Editing an antibody Fv against Nse1

The surface this antibody Fv covers on Nse1 (non-structural maintenance of chromosomes element 1, from Schizosaccharomyces pombe) spans helices, strands and loops, and mixes charged side chains with hydrophobic ones. Nothing here has been measured: every structure and every effect on binding is a model's prediction.

Target sequence: MEKERQDGLSDKHKFILQYIMCRTAGVDNEQVRELVQEQYGETATVEDVINELNNSLHNFDFKIKRVQDQLDGRLTLHFQNLSGDPVSQMATPYPPVQIELMRKIIEWIMKCDDYQYSLTTLQIQKLSRKEMGLAPSVIESHLHTFERDGWLRQREGIWTFTNHALAELDAYLHNEYESNLYECNACREIVIAGYVCDCGYCLHVYCCKHLAHVNCINCNTPWANATVIGRW

Starting design: VH: QVQLQQSGPRLVRPSQTLSLTCAISGDSVSSDSAAWSWIRQSPSRGLEWLGRTYYRSKWFNDYAVSVKSRITVNPDTSRNQFTLQLNSVTPEDTALYYCARGYDFWSGYSPFDYWGQGTLVTVSS VL: QSALTQPASVSGSPGQSITISCTGTSSDVGAYNYVSWYQQHPDKAPKVLLYDVSNRPSGVSSRFSGSKSGNTASLTISGLQAEDQADYHCSSYTYSSTLVFGGGTKLTVL

Folding the sequences together gives this model.
Amino acid sequence: MEKERQDGLSDKHKFILQYIMCRTAGVDNEQVRELVQEQYGETATVEDVINELNNSLHNFDFKIKRVQDQLDGRLTLHFQNLSGDPVSQMATPYPPVQIELMRKIIEWIMKCDDYQYSLTTLQIQKLSRKEMGLAPSVIESHLHTFERDGWLRQREGIWTFTNHALAELDAYLHNEYESNLYECNACREIVIAGYVCDCGYCLHVYCCKHLAHVNCINCNTPWANATVIGRW
Amino acid sequence: QVQLQQSGPRLVRPSQTLSLTCAISGDSVSSDSAAWSWIRQSPSRGLEWLGRTYYRSKWFNDYAVSVKSRITVNPDTSRNQFTLQLNSVTPEDTALYYCARGYDFWSGYSPFDYWGQGTLVTVSS
Amino acid sequence: QSALTQPASVSGSPGQSITISCTGTSSDVGAYNYVSWYQQHPDKAPKVLLYDVSNRPSGVSSRFSGSKSGNTASLTISGLQAEDQADYHCSSYTYSSTLVFGGGTKLTVL
Repeated sequence: MEKERQDGLSDKHKFILQYIMCRTAGVDNEQVRELVQEQYGETATVEDVINELNNSLHNFDFKIKRVQDQLDGRLTLHFQNLSGDPVSQMATPYPPVQIELMRKIIEWIMKCDDYQYSLTTLQIQKLSRKEMGLAPSVIESHLHTFERDGWLRQREGIWTFTNHALAELDAYLHNEYESNLYECNACREIVIAGYVCDCGYCLHVYCCKHLAHVNCINCNTPWANATVIGRW
Repeated sequence: QVQLQQSGPRLVRPSQTLSLTCAISGDSVSSDSAAWSWIRQSPSRGLEWLGRTYYRSKWFNDYAVSVKSRITVNPDTSRNQFTLQLNSVTPEDTALYYCARGYDFWSGYSPFDYWGQGTLVTVSS
Repeated sequence: QSALTQPASVSGSPGQSITISCTGTSSDVGAYNYVSWYQQHPDKAPKVLLYDVSNRPSGVSSRFSGSKSGNTASLTISGLQAEDQADYHCSSYTYSSTLVFGGGTKLTVL
């Protein structure tokens, strides 16, 4: 159907790839589905096209990952570089102090008390002054930069990872913060917004909404009694 | 197009290990959109899900309680296949064995959209 | 001794509608919306008809519909046709992240 090249990608595949690569915050799955159907016909699926792209991209240590938003279940597609240290790659355009601050913010989020997986602006300012000697106005500037570049998001001064950051940091978080991680028992992705039952079963907010019943499938205890993960 | 091709012995003696292989084409055993299951069927018990293997950042397994002490399901990424090992078989393990792909892991339970051709395994001395 | 109870057989005439029940417990069918239905013709592997209670995969006729109430899921086949003669299996997610099947229902088209 399409002309094959030495790398195994057709011109239609390259168009879809470029569409995804140009959108740093991720691309809505439904927008890509519409493009896939336009290029390949009504029966074509995002899953098939992305799998074919990833088979070719794997040879160059790249991947397209589909991420489910932990609150509303919206699916987005994210282009990733699998080579090297993810924090070093995210920090390539940043001066060394911003690189160190990002590493510290990741640590502070992952080691939060009370399952919050988020920090207030004041918490970041206090920790950065204490551990790095940085002034509050410098922190506000750096947080704006991290938000603009799609690494952190905030709501009313409460900061956490974006879906893009979670996708890029996945291996780093598993390697460096394994004992601080919760993984969803439905989809096996990291949980920063969800529930954990006393029995240890953990679900994203959205994954929990798919259940017909309000009880944990492992121990039958109501999810209403579970510990909340994250601030959402 | 996904296809699952089964192989393995059709006759196994009691107390031995039943080993079956499922070769995958058109998809990857390490796909983060799939889970790979073994299911068996007998006239007396009908369909019976045995277990699965799947990759989500790392490898996971889930096994049916009835066989959990005897079963292992392993991926083989280099050959793009997955295997069933069922230890200490008895005549009650005689069944038609299928491998199957589970689709759409977002729901926590995937319908089985592609099945192998089936392997009738008899356990007798 | 399937975990889910289905009638052993059901029959109907061409053009009629029939319903096959799948009864579980509050820990499976009653707890989760992860019920699937499979059609199996003789000497063939099962084929998915419905998932998540009522969703049809691409290529499955709209004559097949599904519903659930309490601990019982139902498959309805409308406009019954000769080729619908087959075995029908339900499945559900259970506690401990496992799956169970019903005992199967043989549908005879008269």

Binder residues are marked VH or VL and numbered sequentially along each chain, without an antibody numbering scheme. Each mutant is made from the baseline, the best design so far, and compared with it.

The first mutant changes A to E at position 31 of VL, in CDR-L1. The starting design cannot be placed reliably on the target, so the alanine has no assignable contacts. The model says the edit leaves the interface just as poor. The placement stays uncertain, and the edit is dropped.

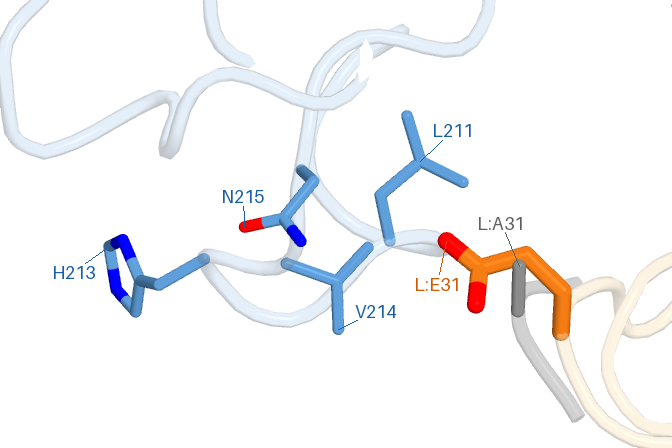
A to E at VL position 31, with the old side chain gray, the new one orange, and target L211, H213, V214 and N215 blue. Only one of the repeated predictions is pictured each time, with dashes for its possible hydrogen bonds; the text follows the consensus of the predictions, so the two can differ.

Next comes D to Q at position 104 of VH, removing a CDR-H3 charge whose partners are unknown. This mutant is predicted to associate as poorly as the baseline. It offers no dependable pose to interpret, and the aspartate stays.

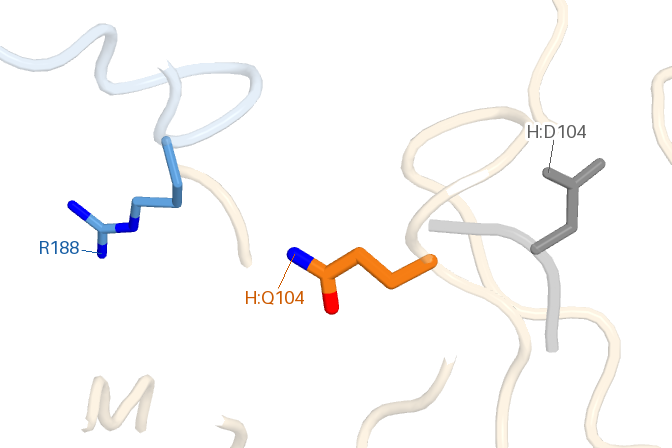
D to Q at VH position 104, with target R188 and the old binder overlaid on the new pose.

Back in CDR-L1, Y to W at position 32 of VL enlarges an aromatic residue with no established contacts. Here predicted binding improves, and the edit enters the baseline. The pose is still too uncertain to show why.

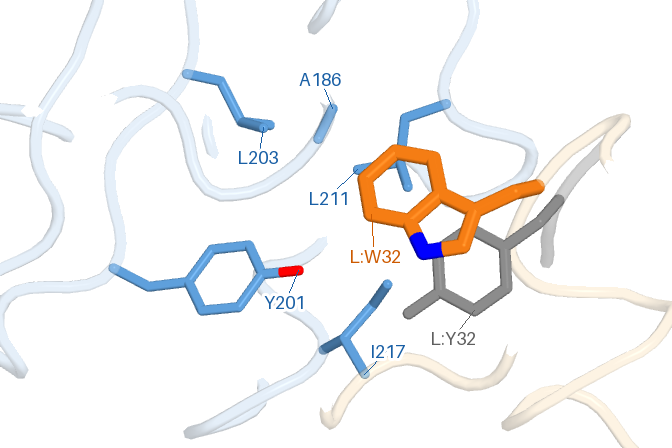
Y to W at VL position 32, with target A186, Y201, L203, L211 and I217 and the old binder overlaid.

Two VH edits follow, S to H at position 57 in CDR-H2 and D to E at position 104, neither old residue having known partners. The model says the pair strengthens the interface, and both are kept. A pose can now be read: VH H57 hydrogen-bonds to and rests against target H174 and E183, while VH E104 makes no lasting contact. Histidine, with a ring that can both pack and hydrogen-bond, is a plausible contributor, but neither edit is tested alone.

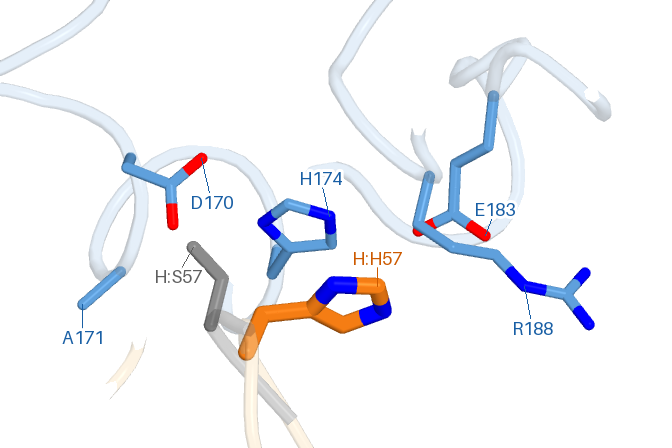
S to H at VH position 57, with target H174, E183 and R188.

The next mutant combines F to Y at VH positions 60 and 105 with Y to R at VL position 95, in CDR-L3. VH F60 lies against target R188, and VH F105 against target E47, I50 and R66. VL Y95 touches target I217 and hydrogen-bonds through its backbone to target Y201. The mutant is expected to associate far less readily and is discarded. Its pose becomes unreliable, so contacts cannot assign the blame.

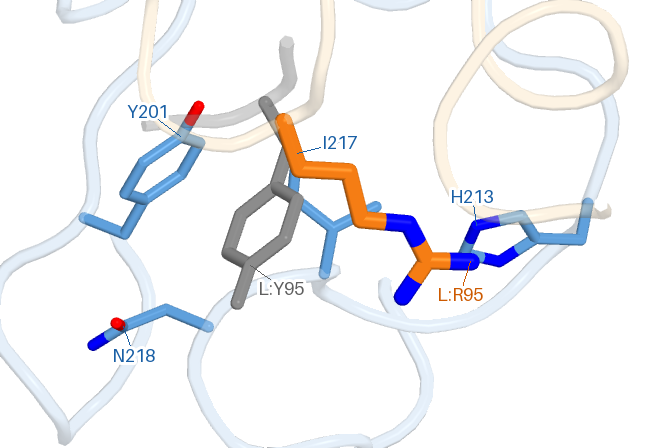
Y to R at VL position 95, with target Y201, H213, I217 and N218.

W to G at position 106 of VH removes a CDR-H3 ring that only grazes target E47, R66, Q68 and L75. Computed binding roughly holds, and the baseline stands. The glycine brushes target R66, Q68, C187 and E189, and a backbone hydrogen bond with target A212 passes from VL A31 to VL G30. The ring apparently contributes little.

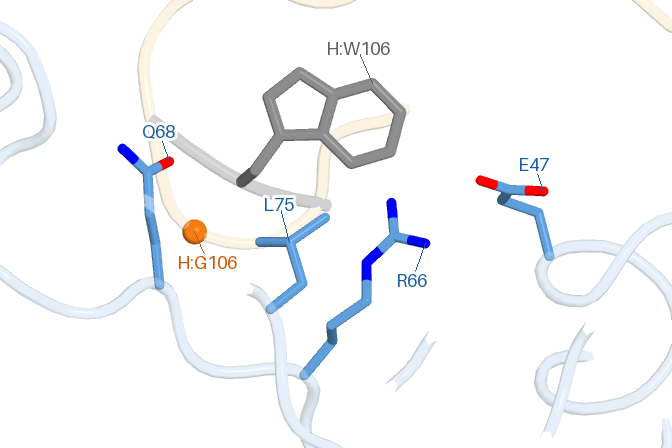
W to G at VH position 106, with target E47, R66, Q68 and L75.

N to Y at position 33 of VL replaces a residue in light contact with target H210. The model says the interface is about as strong as before, so the asparagine stays. The tyrosine settles against target H210 and the pose shifts. VH Y103 gains a hydrogen bond to target N51, while backbone bonds to target N55 and A212 disappear. Gains and losses probably cancel.

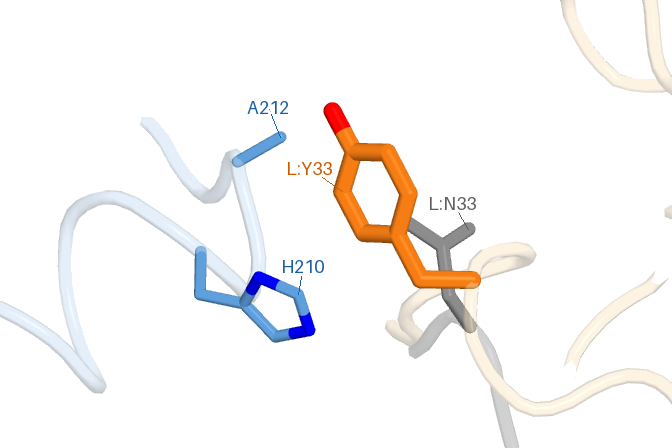
N to Y at VL position 33, with target H210 and A212.

F to Y at VH positions 60 and 105 now returns without the VL edit, adding hydroxyls to the rings beside target R188 and target E47, I50 and R66. This mutant is predicted to associate less readily and is dropped. VH Y60 hydrogen-bonds to target E183, and VH Y105 to target R33 and E47, but the backbone bonds to target N55 and A212 are lost. The new bonds may not repay the cost of stripping water from polar groups. The steeper fall of the earlier triple mutant suggests that VL R95 does additional harm.

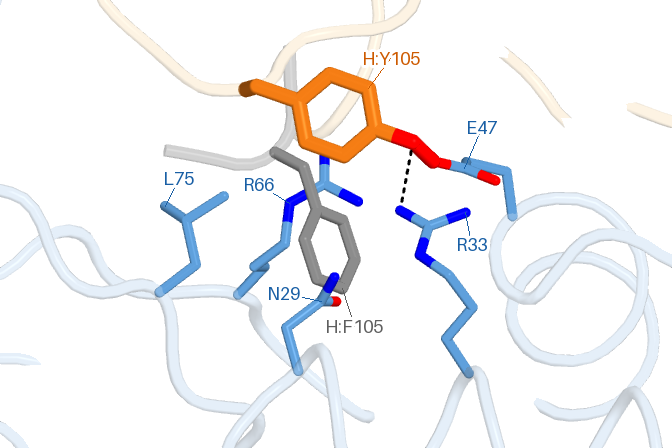
F to Y at VH position 105, with target R33, E47, R66 and L75 and the old binder overlaid.

Y to T at position 95 of VL shrinks the residue that meets target I217 and Y201. Predicted binding improves greatly, and this becomes the baseline. Threonine loses the backbone bond to target Y201 but keeps contact with target I217, which VL W32 now reaches too. A short, branched side chain may let the tryptophan settle in where bulky tyrosine or arginine would not.

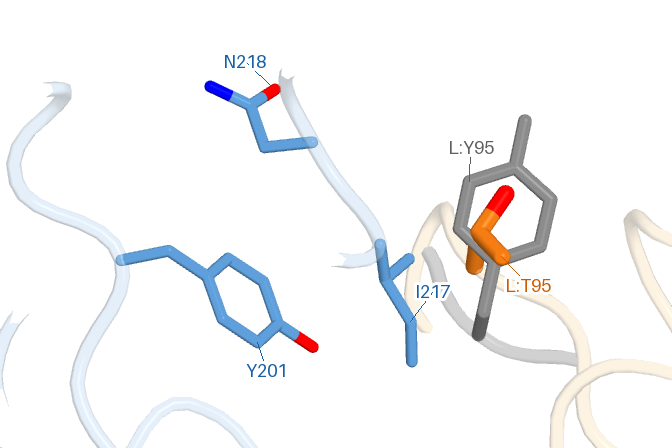
Y to T at VL position 95, with target Y201, I217 and N218.

Y to S at position 109 of VH trims a CDR-H3 residue with no persistent target contact. The model says interface strength is essentially intact, and the edit is not adopted. Serine makes no lasting contact either, which likely explains the tolerance despite some reshuffling elsewhere.

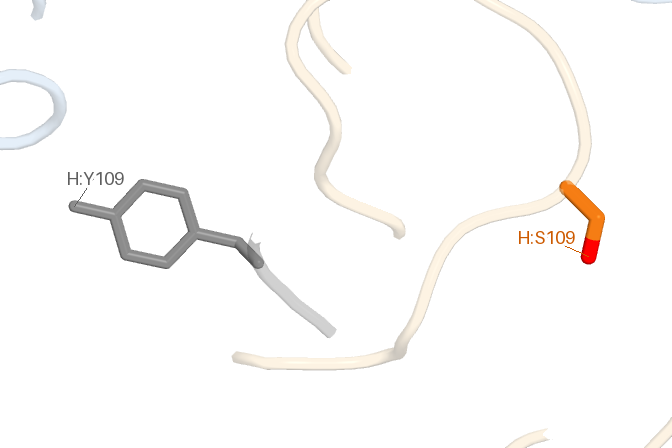
Y to S at VH position 109, with the old binder overlaid.

E to Q at position 104 and S to A at position 107 alter two other VH residues without regular target partners. The mutant is expected to associate slightly less readily and is set aside. VH Q104 remains unengaged, and VH A107 skims target A186 and C187. The cost may be indirect, since VH D27 nears the like-charged target E47 and some packing against target L75 and H210 is lost.

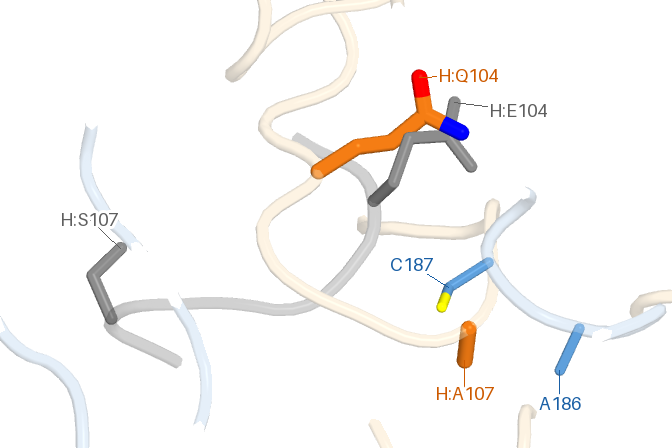
E to Q at VH position 104 and S to A at VH position 107, with target A186 and C187 and the old binder overlaid.

Another mutant joins F to Y at VH positions 60 and 105 with S to Y at VL position 97. In this baseline, only VH F60 of the three holds a contact, with target R188. Modelled binding stays about level, and nothing is carried forward. VH Y60 keeps that contact, VH Y105 meets target L75, and VL Y97 lies against target N185 and R188, hydrogen-bonding to the former. Losses such as the backbone bond from VL S26 to target H213 may offset these gains.

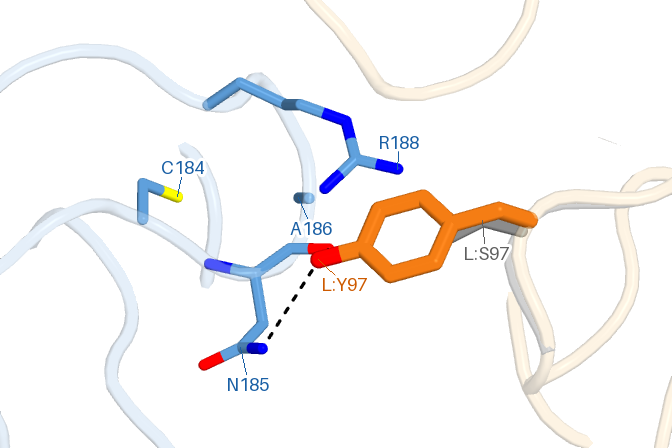
S to Y at VL position 97, with target C184, N185, A186 and R188.

Three VL edits then rework CDR-L1: S to N at position 26, G to R at position 30 and N to V at position 33. The serine's backbone bonds to target H213, the glycine grazes target A212 and H213, and the asparagine holds target H210 by packing and a backbone-to-backbone bond. The model says the set weakens the interface severely, and it is rejected. VL N26 loses contact, VL R30 only brushes target H213 and V214, and VL V33 keeps the packing without the bond. As the pose shifts, VL A31 loses its bond with target A212, and VL W32 leaves target L203 and H210. The loop seems to slip out of register, though no single edit can be blamed.

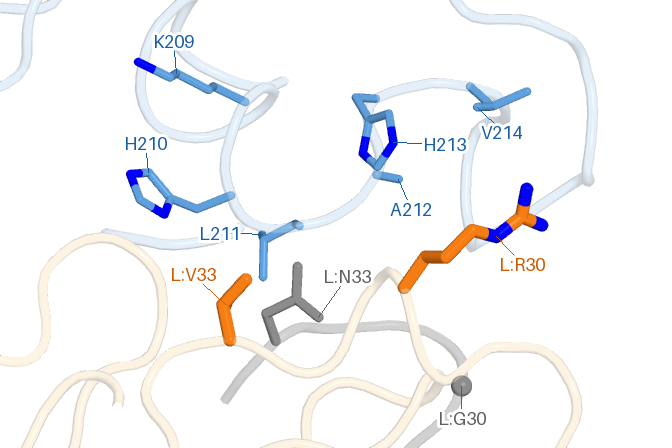
G to R at VL position 30 and N to V at VL position 33, with target K209 through V214.

F to Y at VH position 60, beside target R188, is also paired with just S to Y at VL position 97, where serine has no steady partner. This mutant is predicted to associate about as readily as the baseline, which stands. Both tyrosines lean on target R188, and VL Y97 bonds to the backbone of target C184 and N185. Bonds to target E183 and H213 are lost, suggesting another even trade. The similar result with VH Y105 present implies that this hydroxyl matters little in this background.

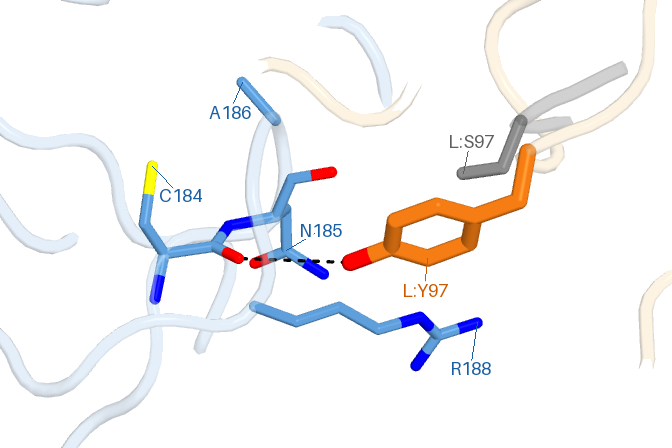
S to Y at VL position 97, shown with target C184, N185, A186 and R188.

The best design, predicted to bind far better than the start, carries Y to W at position 32 and Y to T at position 95 of VL, with S to H at position 57 and D to E at position 104 of VH. Confidence in its modelled interface is moderate.

Final design: VH: QVQLQQSGPRLVRPSQTLSLTCAISGDSVSSDSAAWSWIRQSPSRGLEWLGRTYYRHKWFNDYAVSVKSRITVNPDTSRNQFTLQLNSVTPEDTALYYCARGYEFWSGYSPFDYWGQGTLVTVSS VL: QSALTQPASVSGSPGQSITISCTGTSSDVGAWNYVSWYQQHPDKAPKVLLYDVSNRPSGVSSRFSGSKSGNTASLTISGLQAEDQADYHCSSYTTSSTLVFGGGTKLTVL

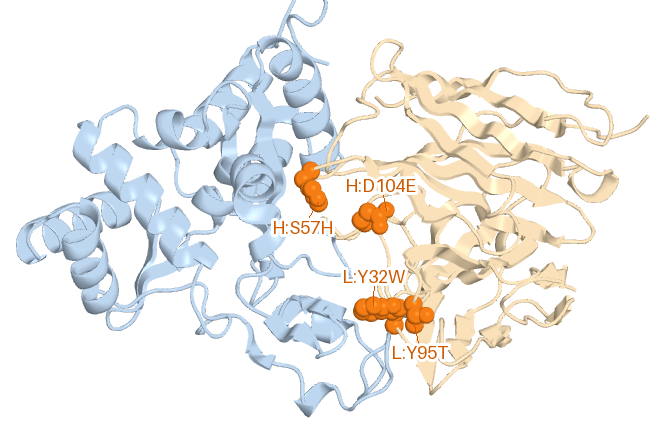
The final complex, with the target pale blue, the binder pale orange and the side chains that differ from the start as orange spheres.

The predictions favor a large aromatic at VL 32, lying against target A186, L203, H210, L211 and I217, with a compact residue such as threonine at VL 95. They also favor a CDR-L1 shape that preserves backbone bonds from VL 26, 31 and 33 to target H213, A212 and H210. In VH, the favored design places a polar ring at position 57 against target H174 and E183, alongside glutamate at position 104. VH Y54, R56 and F60 gather around target R188, and VH D32 forms a salt bridge with target K63. Bulk at VH 106 or 109 appears dispensable. The predictions disfavor arginine at VL 95, the triple rewrite of CDR-L1, and tyrosines at VH 60 and 105 as a pair on their own. Added hydrogen bonds bring no predicted gain in these mutants when they displace existing ones.